# Mutating a nanobody against a polymerase nucleotidyl transferase domain

The binder, a nanobody, covers a surface of strands, helices and loops where hydrophobic side chains lie among charged ones. That surface belongs to the target, a polymerase nucleotidyl transferase domain-containing protein from Enterobacteriaceae. All structures and binding effects here come from computation, not experiment.

Target sequence: MMNLSVITEAVCDIILEHCLYGVRVYLFGSALKSIDEANDIDILIVGYVPDVILLRMKINKLQLILPIHLMIISDMEELELDFIENVGGRLLSF

Starting nanobody: QVQLQESGGGLVQAGGSLRLSCAASGTVYSIPNAGWYRQAPGKEREFVAAITRGGDTNYADSVKGRFTISRDNAKNTVYLQMNSLKPEDTAVYYCAVLDLDEGTGYERRYWGQGTQVTVSS

Structure prediction before any mutation:
């Protein structure tokens, strides 16, 4: 049985180490509501991410049981859509 | 590039139903994150419903229990079933999707042109 908090902590550690300036990291999707019925773990990064390809490669190495679906949007896109609120995202880290 | 075509709007009496469709073309993936928004005259655009690529849904409080968002992956189409319509639901309804931009690795939003829904009392 996968421990959601261990996975999200590992994901956040990788993201925060990789990013130089403030990004916001959120959990959303079905894993937030029911881990037992989830097919993946949806993670949202809002902000500037240098070398996105490298970050995605680092995160991909954590996919042992459930795949991690990483979405990255700019601050401008979030302002336009209010995506976090509209999907009920849970803040993981600044 | 993603192109969106909305349809299904029209004039309906209060208490009636409509089903909006948003057909996506040019999408590399068949199940993007999608949503419906609406804008009434003189008001700002507001959120109505969202569906994630994994099928999780969320609704504005004003439509919860009356509207249902869904998708048909074979047709690459997102739907909004609107029941128990009220005059306050009168607006232009827009669909939006987030799709991965392979060049940047960021998600990019796309909007449809909108479809008018008018609910008479």
């Amino acid at each position: 049985m996968m421990n959601l908090s261990v996975i999200t902590e590992a994901v956040c550690d990788i993201i925060l180490e990789h990013c130089l300036y403030g990004v916001r990291v959120y959990l959303f999707g079905s894993a937030l509501k029911s881990i037992d019925e989830a097919n993946d773990i949806d993670i949202l990064i809002v902000g500037y991410v240098p070398d996105v390809i490298l970050l995605r490669m680092k995160i991909n190495k954590l996919q042992l049981i459930l795949p991690i679906h990483l979405m990255i949007i700019s601050d401008m896109e979030e302002l336009e859509l209010d995506f976090i609120e509209n999907v009920g995202g849970r803040l993981l880290s600044f | 590039q993603v192109q969106l075509q909305e349809s299904g709007g029209g004039l309906v009496q209060a208490g009636g139903s409509l089903r909006l469709s948003c057909a996506a073309s040019g999408t590399v993936y068949s199940i993007p994150n999608a949503g419906w928004y609406r804008q009434a005259p003189g008001k700002e655009r507001e959120f109505v419903a969202a569906i994630t690529r994994g099928g999780d849904t969320n609704y504005a409080d004003s439509v919860k229990g009356r509207f249902t968002i869904s998708r048909d992956n074979a047709k690459n189409t997102v739907y909004l079933q609107m029941n128990s319509l009220k005059p306050e639901d009168t607006a232009v309804y827009y669909c939006a999707v987030l799709d991965l931009d392979e060049g940047t690795g960021y998600e990019r939003r796309y909007w449809g042109q909108g479809t008018q829904v008018t609910v008479s009392s």

Residues are numbered sequentially along each chain, not by an antibody scheme. Every mutation is in the binder, and each trial is made on and compared with the baseline, the best design so far.

## Trial 1: tyrosine 106 to leucine

Q: Tyr106 in CDR3 hydrogen-bonds to the target's Val49 backbone and rests against Val52, Ile72, Ile73 and Ser74. Would you keep the leucine variant or drop it?

A: Drop it; predicted binding suffers. The variant finds no reliable binding position. Leucine is hydrophobic, but probably cannot replace both the broad ring and its hydroxyl.

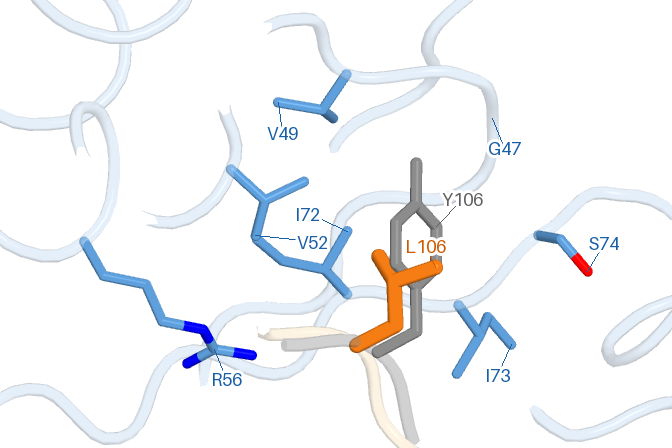
Tyrosine 106 to leucine (old side chain gray, new orange) beside the target's Val49, Val52 and Ile72 (blue). Throughout, dashed lines are the polar contacts of just the one model drawn; the discussion ignores those that don't recur across predictions.

## Trial 2: asparagine 58 to tryptophan, arginine 108 to asparagine

Q: Asn58 in CDR2 lies against the target's Asn86 and hydrogen-bonds to its backbone, while Arg108 in CDR3 grazes Glu77. Does this pair favour or disfavour predicted binding?

A: It disfavours binding in the model, which cannot place the binder with confidence. Tryptophan may fit poorly in a small polar contact, but either mutation could be responsible.

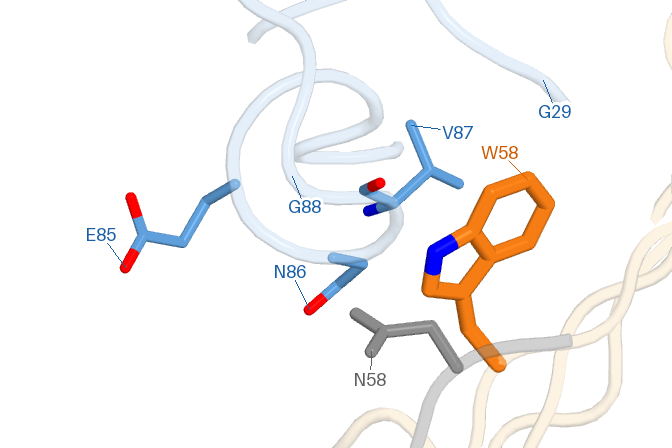
Asparagine 58 to tryptophan, with the target's Asn86 and Val87.

## Trial 3: arginine 53 to isoleucine

Q: Arg53 in CDR2 leans on the target's His69. True or false: isoleucine strengthens predicted binding.

A: False; predicted binding is essentially unchanged, and the baseline stays. Isoleucine also meets His69, so that contact seems not to need a charge.

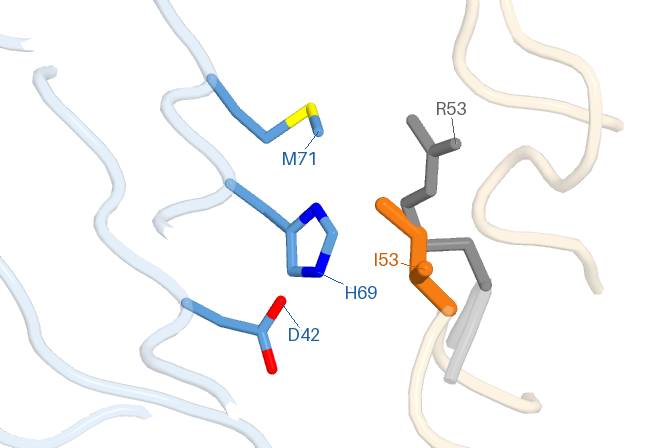
Arginine 53 to isoleucine, with the target's Asp42 and His69.

## Trial 4: aspartate 56 to leucine

Q: Asp56 in CDR2 sits against the target's Gly29, Ser30 and Lys33, forming a salt bridge with the lysine. Would you keep leucine here?

A: Drop it; predicted binding suffers badly. No dependable complex emerges. Leucine offers neither charge nor side-chain hydrogen bonds, which likely matters on this polar patch.

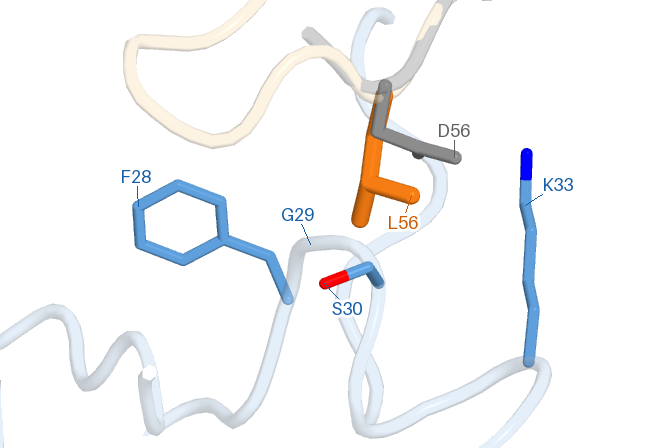
Aspartate 56 to leucine, laid onto the earlier design's pose, with the target's Ser30 and Lys33.

## Trial 5: arginine 109 to alanine

Q: Arg109 in CDR3 forms salt bridges with the target's Glu77 and Glu80 and contacts Leu81. Comment on how alanine affects predicted binding.

A: It favours predicted binding and becomes the baseline. Ala109 nestles against Glu77 and Leu81, with a backbone hydrogen bond to Glu77. The binder's Trp111 now hydrogen-bonds to the target's Glu80. A small side chain may allow a closer fit that outweighs the lost salt bridges.

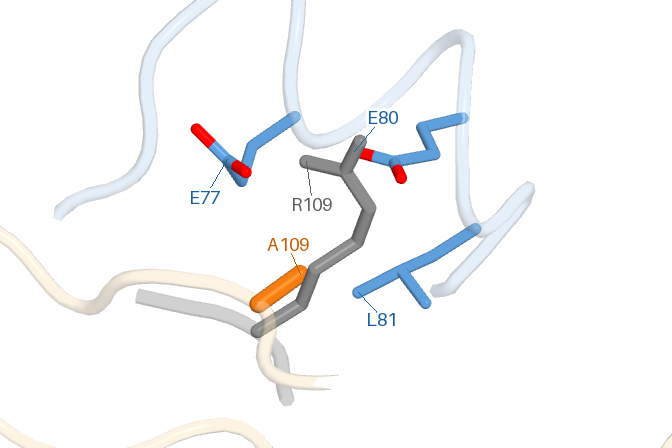
Arginine 109 to alanine, with the target's Glu77, Glu80 and Leu81.

## Trial 6: asparagine 58 to lysine, arginine 108 to valine

Q: Asn58 bonds to the target's Asn86 backbone, and Arg108 only brushes Glu77. True or false: this pair strengthens predicted binding.

A: False; predicted binding gets much weaker, and the binder's placement becomes uncertain. Lysine may be too long to copy asparagine's contact, though valine's share of the loss is unknown.

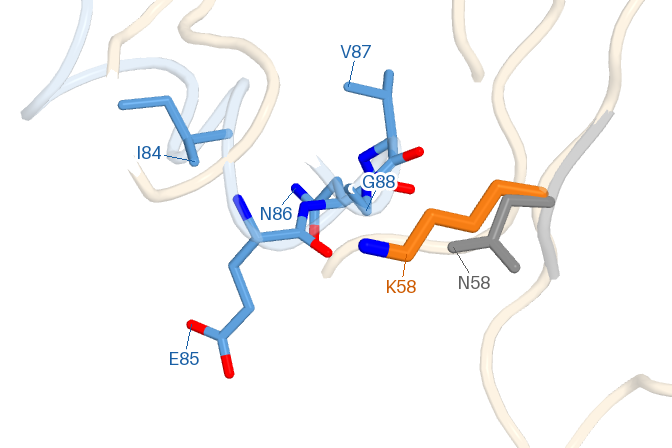
Asparagine 58 to lysine, laid onto the earlier design's pose, with the target's Glu85 and Asn86.

## Trial 7: aspartate 56 to asparagine, tyrosine 106 to aspartate

Q: In this baseline, Asp56 contacts the target's Gly29 and hydrogen-bonds to the Ser30 backbone. Tyr106 still covers Val52, Ile72 and Ile73. Would you keep this variant?

A: Drop it; predicted binding falls sharply, with no trustworthy arrangement of the chains. Aspartate puts a charge on a hydrophobic patch, a plausible cause, but losing the charge at 56 could also contribute.

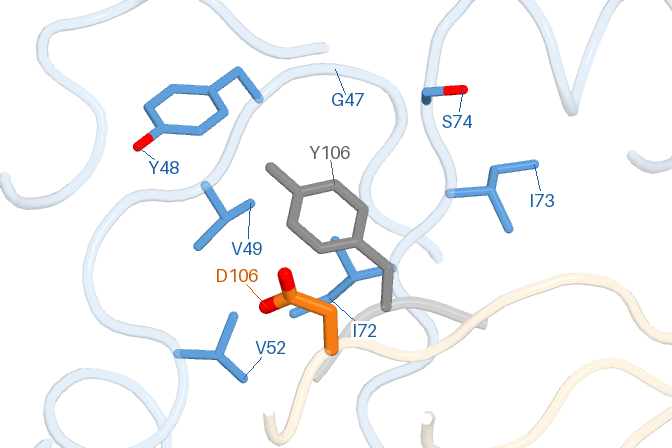
Tyrosine 106 to aspartate, with the target's Val49, Val52 and Ile72.

## Trial 8: alanine 50 to asparagine, arginine 53 to serine

Q: Ala50 in CDR2 just reaches the target's Asn86 and Val87. Arg53 now pairs with Asp40 as well as touching His69. Do these mutations favour or disfavour predicted binding?

A: They do neither in the model, so the baseline stands. Asn50 stays marginal, and Ser53 only skims the target's Asp42 and His69. The salt bridge to Asp40 appears dispensable.

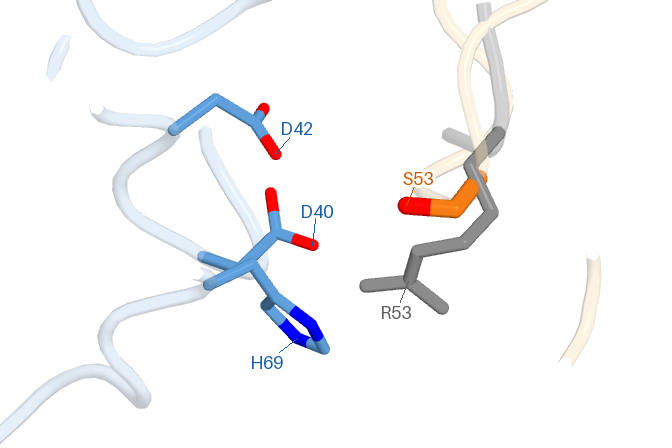
Arginine 53 to serine, with the target's Asp40, Asp42 and His69.

## Trial 9: asparagine 58 to arginine, alanine 109 to valine

Q: Asn58 engages the target's Asn86, and Ala109 meets Glu77 and Leu81. True or false: these larger side chains strengthen predicted binding.

A: False; predicted binding gets weaker. Arg58 bonds to the target's Val87 backbone instead, and Val109 retains alanine's contacts. The binder's Asn33 loses the target's Phe83, so extra bulk at either position may disturb the fit.

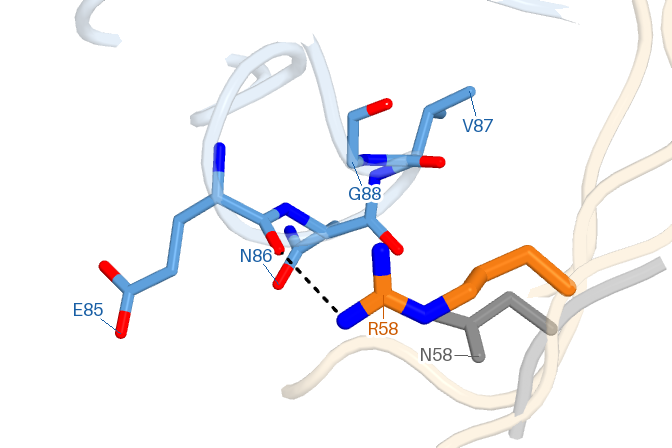
Asparagine 58 to arginine, with the target's Asn86 and Val87.

## Trial 10: arginine 53 to histidine

Q: Arg53 forms a salt bridge with the target's Asp40 and rests on His69. Would you keep histidine or drop it?

A: Either way; predicted binding doesn't shift, and the baseline remains. His53 hydrogen-bonds to the target's Asp40, Asp42 and His69, but these bonds may merely replace ones otherwise made with water.

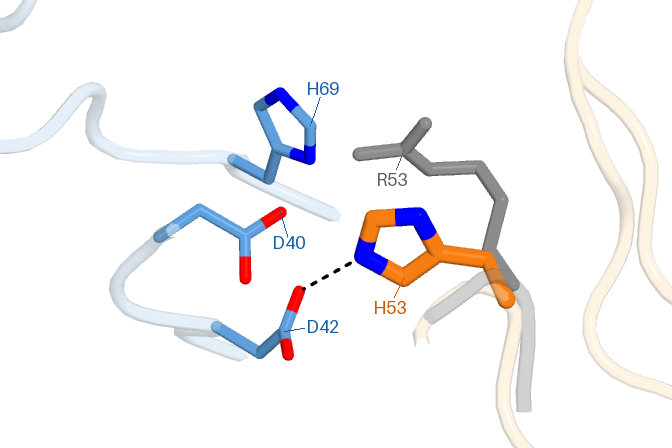
Arginine 53 to histidine, with the target's Asp40, Asp42 and His69.

## Trial 11: asparagine 58 to aspartate

Q: Asn58 hydrogen-bonds to the backbone of the target's Asn86. Comment on how the similarly shaped aspartate affects predicted binding.

A: It strongly disfavours predicted binding. Asp58 makes only glancing contact with the target's loop region from Glu85 to Gly88. Aspartate cannot donate a side-chain hydrogen bond, and its charge is probably unwelcome near backbone carbonyls and Glu85.

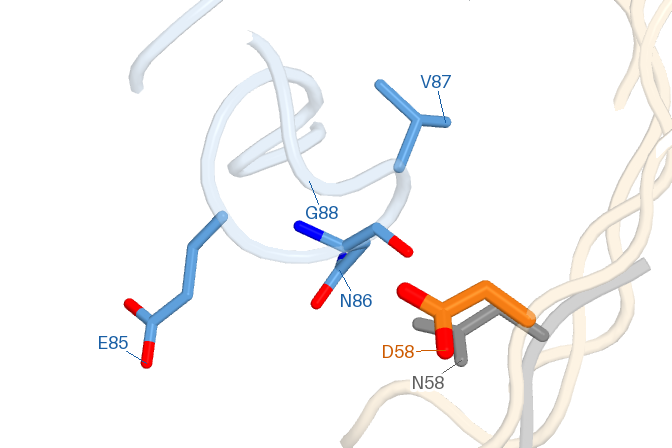
Asparagine 58 to aspartate, with the target's Glu85, Asn86 and Val87.

## Trial 12: glutamate 107 to proline

Q: Glu107 in CDR3 touches the target's Met71 and Ile73 and pairs backbone to backbone with Ile72. True or false: proline strengthens predicted binding.

A: False; predicted binding gets far weaker, and no convincing complex forms. Proline lacks a backbone NH and restricts the chain's shape, which likely breaks the pairing with the target's strand.

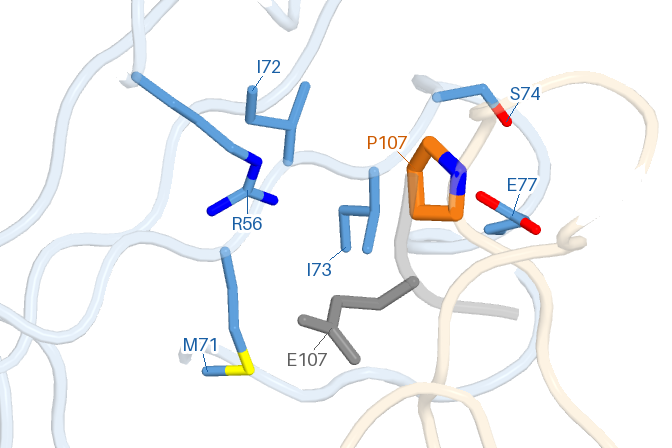
Glutamate 107 to proline, with the target's Met71, Ile72 and Ile73.

## Trial 13: tyrosine 106 to threonine, alanine 109 to leucine

Q: Tyr106 spans the target's Val49, Val52 and Ile72 to Ser74, while Ala109 sits by Glu77 and Leu81. Would you keep this variant?

A: Drop it; predicted binding suffers heavily. Thr106 holds only Val52 and Ile72, losing the Val49 bond. Leu109 keeps its backbone bond but lies against Glu80 and Leu81. Lost ring coverage and added bulk could both contribute.

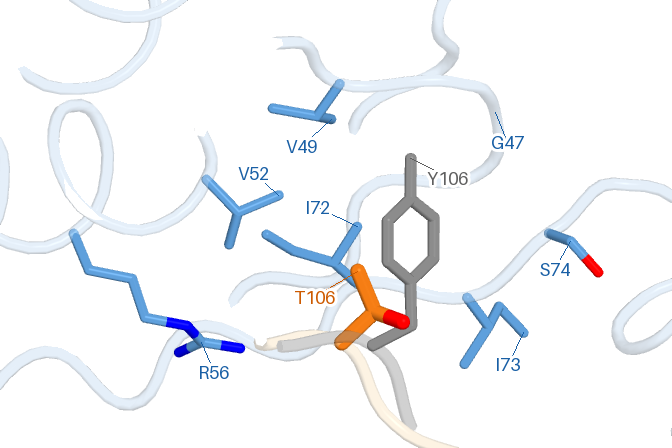
Tyrosine 106 to threonine, with the target's Val49, Val52 and Ile72.

## Trial 14: glycine 35 to proline, leucine 98 to isoleucine

Q: Gly35 in CDR1 has no lasting target contact, and Leu98 in CDR3 presses on the target's Met71, Leu81 and Phe83. Does this pair favour or disfavour predicted binding?

A: It favours predicted binding and becomes the baseline. Pro35 stays clear of the target, and Ile98 keeps the same partners. The binder's Glu107 gains a salt bridge with the target's Arg56, while its Asp56 and Asn58 lose hydrogen bonds. These contacts don't clearly explain the gain; a stiffer binder is one possibility.

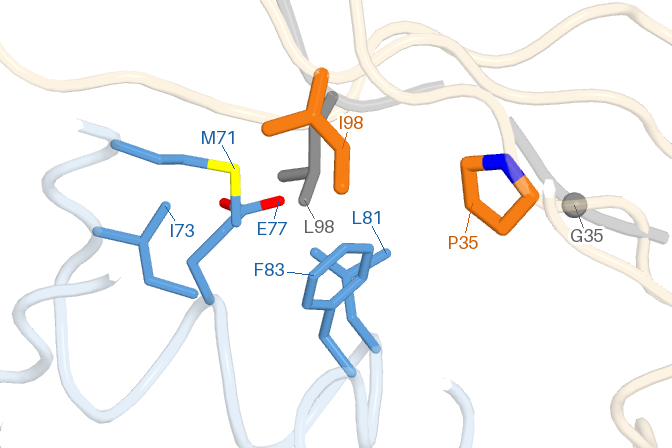
Leucine 98 to isoleucine and glycine 35 to proline, with the target's Met71, Leu81 and Phe83.

## Trial 15: alanine 50 to isoleucine, glutamate 107 to aspartate

Q: Ala50 scarcely reaches the target's Val87. Glu107 pairs with Arg56, touches Met71 and bonds to the Ile72 backbone. True or false: these mutations strengthen predicted binding.

A: True; predicted binding improves, and both enter the baseline. Ile50 fits against the target's Phe83 and Val87, Asp107 preserves glutamate's contacts, and the binder's Asn58 regains its hydrogen bond. Added hydrophobic contact is a plausible reason, although neither mutation is tested alone.

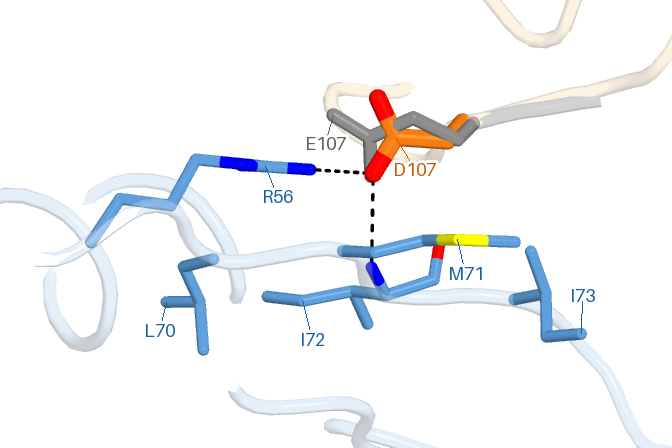
Glutamate 107 to aspartate, with the target's Arg56, Met71 and Ile72.

## Trial 16: leucine 100 to glycine, tyrosine 106 to serine

Q: Leu100 in CDR3 grazes the target's Arg56. Tyr106 bonds to Val49 and covers Val52, Ile72 and Ile73. Would you keep this variant?

A: Drop it; predicted binding suffers. Gly100 loses touch with the target, and Ser106 makes only faint contacts. A hydroxyl without the ring probably falls short, though glycine may also loosen the loop.

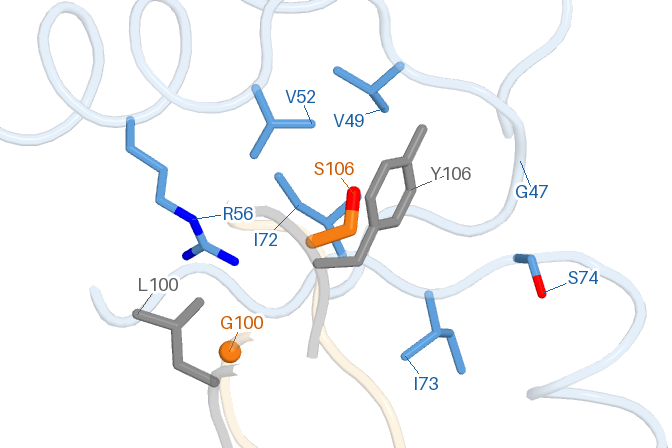
Tyrosine 106 to serine and leucine 100 to glycine, with the target's Val52, Arg56 and Ile72.

## Trial 17: alanine 109 to glutamate

Q: Ala109 touches the target's Leu81 and makes a backbone hydrogen bond to Glu77. Comment on how glutamate affects predicted binding.

A: It greatly disfavours predicted binding. Glu109 lands near the target's Glu77 and Glu80, and the binder's Tyr37 and Trp111 lose contact with Leu81. Repulsion between like charges probably pushes this part of the interface apart.

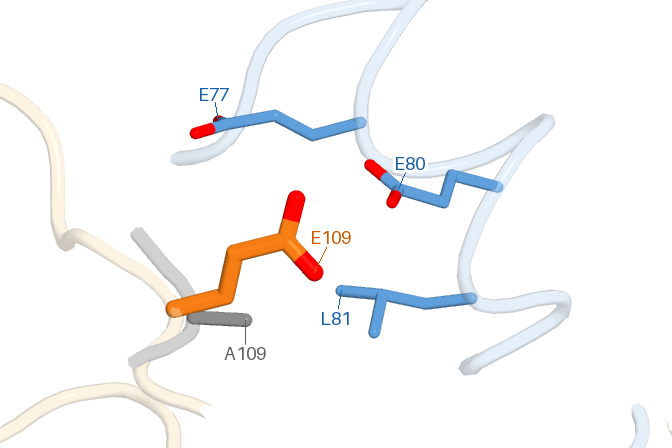
Alanine 109 to glutamate, with the target's Glu77, Glu80 and Leu81.

## Trial 18: arginine 53 to alanine, threonine 57 to methionine

Q: Arg53 rests on the target's His69, and Thr57 in CDR2 brushes Lys33. True or false: this pair strengthens predicted binding.

A: False; predicted binding is about the same, so the baseline holds. Ala53 still meets His69, and Met57 remains peripheral. Neither side chain seems to carry much of the interface.

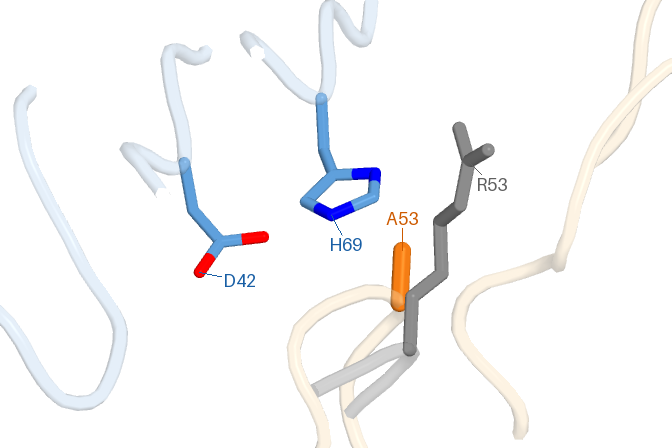
Arginine 53 to alanine, with the target's Asp42 and His69.

## Trial 19: glycine 105 to phenylalanine, aspartate 107 to asparagine

Q: Gly105 in CDR3 hydrogen-bonds through its backbone to the target's Arg56. Asp107 forms a salt bridge with that arginine and pairs with the Ile72 backbone. Would you keep this variant?

A: Either way; predicted binding doesn't shift, and the baseline is retained. Phe105 adds contact with the target's Val52 and Ile53. Asn107 trades the salt bridge for a hydrogen bond and keeps the backbone pairing. The effects may cancel, or both may be small.

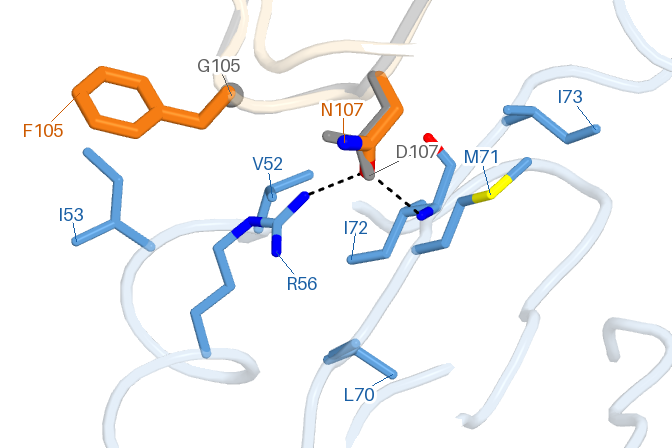
Aspartate 107 to asparagine and glycine 105 to phenylalanine, with the target's Val52, Ile53, Arg56 and Ile72.

## The best design

The trial 15 design is best overall, with a confidently modelled interface and far better predicted binding than the start. It carries glycine 35 to proline, alanine 50 to isoleucine, leucine 98 to isoleucine, glutamate 107 to aspartate and arginine 109 to alanine.

Final sequence: QVQLQESGGGLVQAGGSLRLSCAASGTVYSIPNAPWYRQAPGKEREFVAIITRGGDTNYADSVKGRFTISRDNAKNTVYLQMNSLKPEDTAVYYCAVIDLDEGTGYDRAYWGQGTQVTVSS

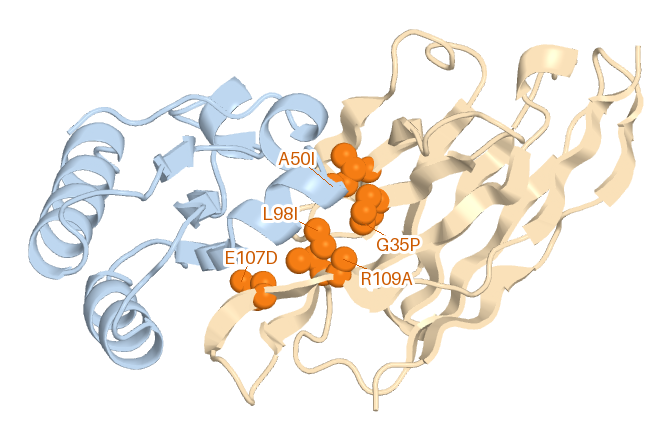
The final complex, with the target pale blue, the binder pale orange and side chains that differ from the start as orange spheres.

## What this target wants

In CDR3, the predictions favour tyrosine at 106, covering the target's Val52, Ile72 and Ile73 while bonding to Val49. Position 107 needs a backbone able to pair with the target's Ile72, and accepts an acid or amide facing Arg56. Position 109 does best small and uncharged, even beside two target glutamates.

The predictions also favour hydrophobic coverage of the target's Met71, Leu81, Phe83 and Val87, supplied by the binder's Ile98, Ile50, Tyr37 and Trp111. The isoleucines, like Pro35, are supported only as parts of paired mutations. In CDR2, Asp56 suits the target's Lys33 and Asn58 suits the Asn86 backbone, while position 53 tolerates varied side chains.

The predictions argue against replacing the binder's Tyr106 with a smaller residue, and against leucine at 56, proline at 107 and negative charge at 58 or 109.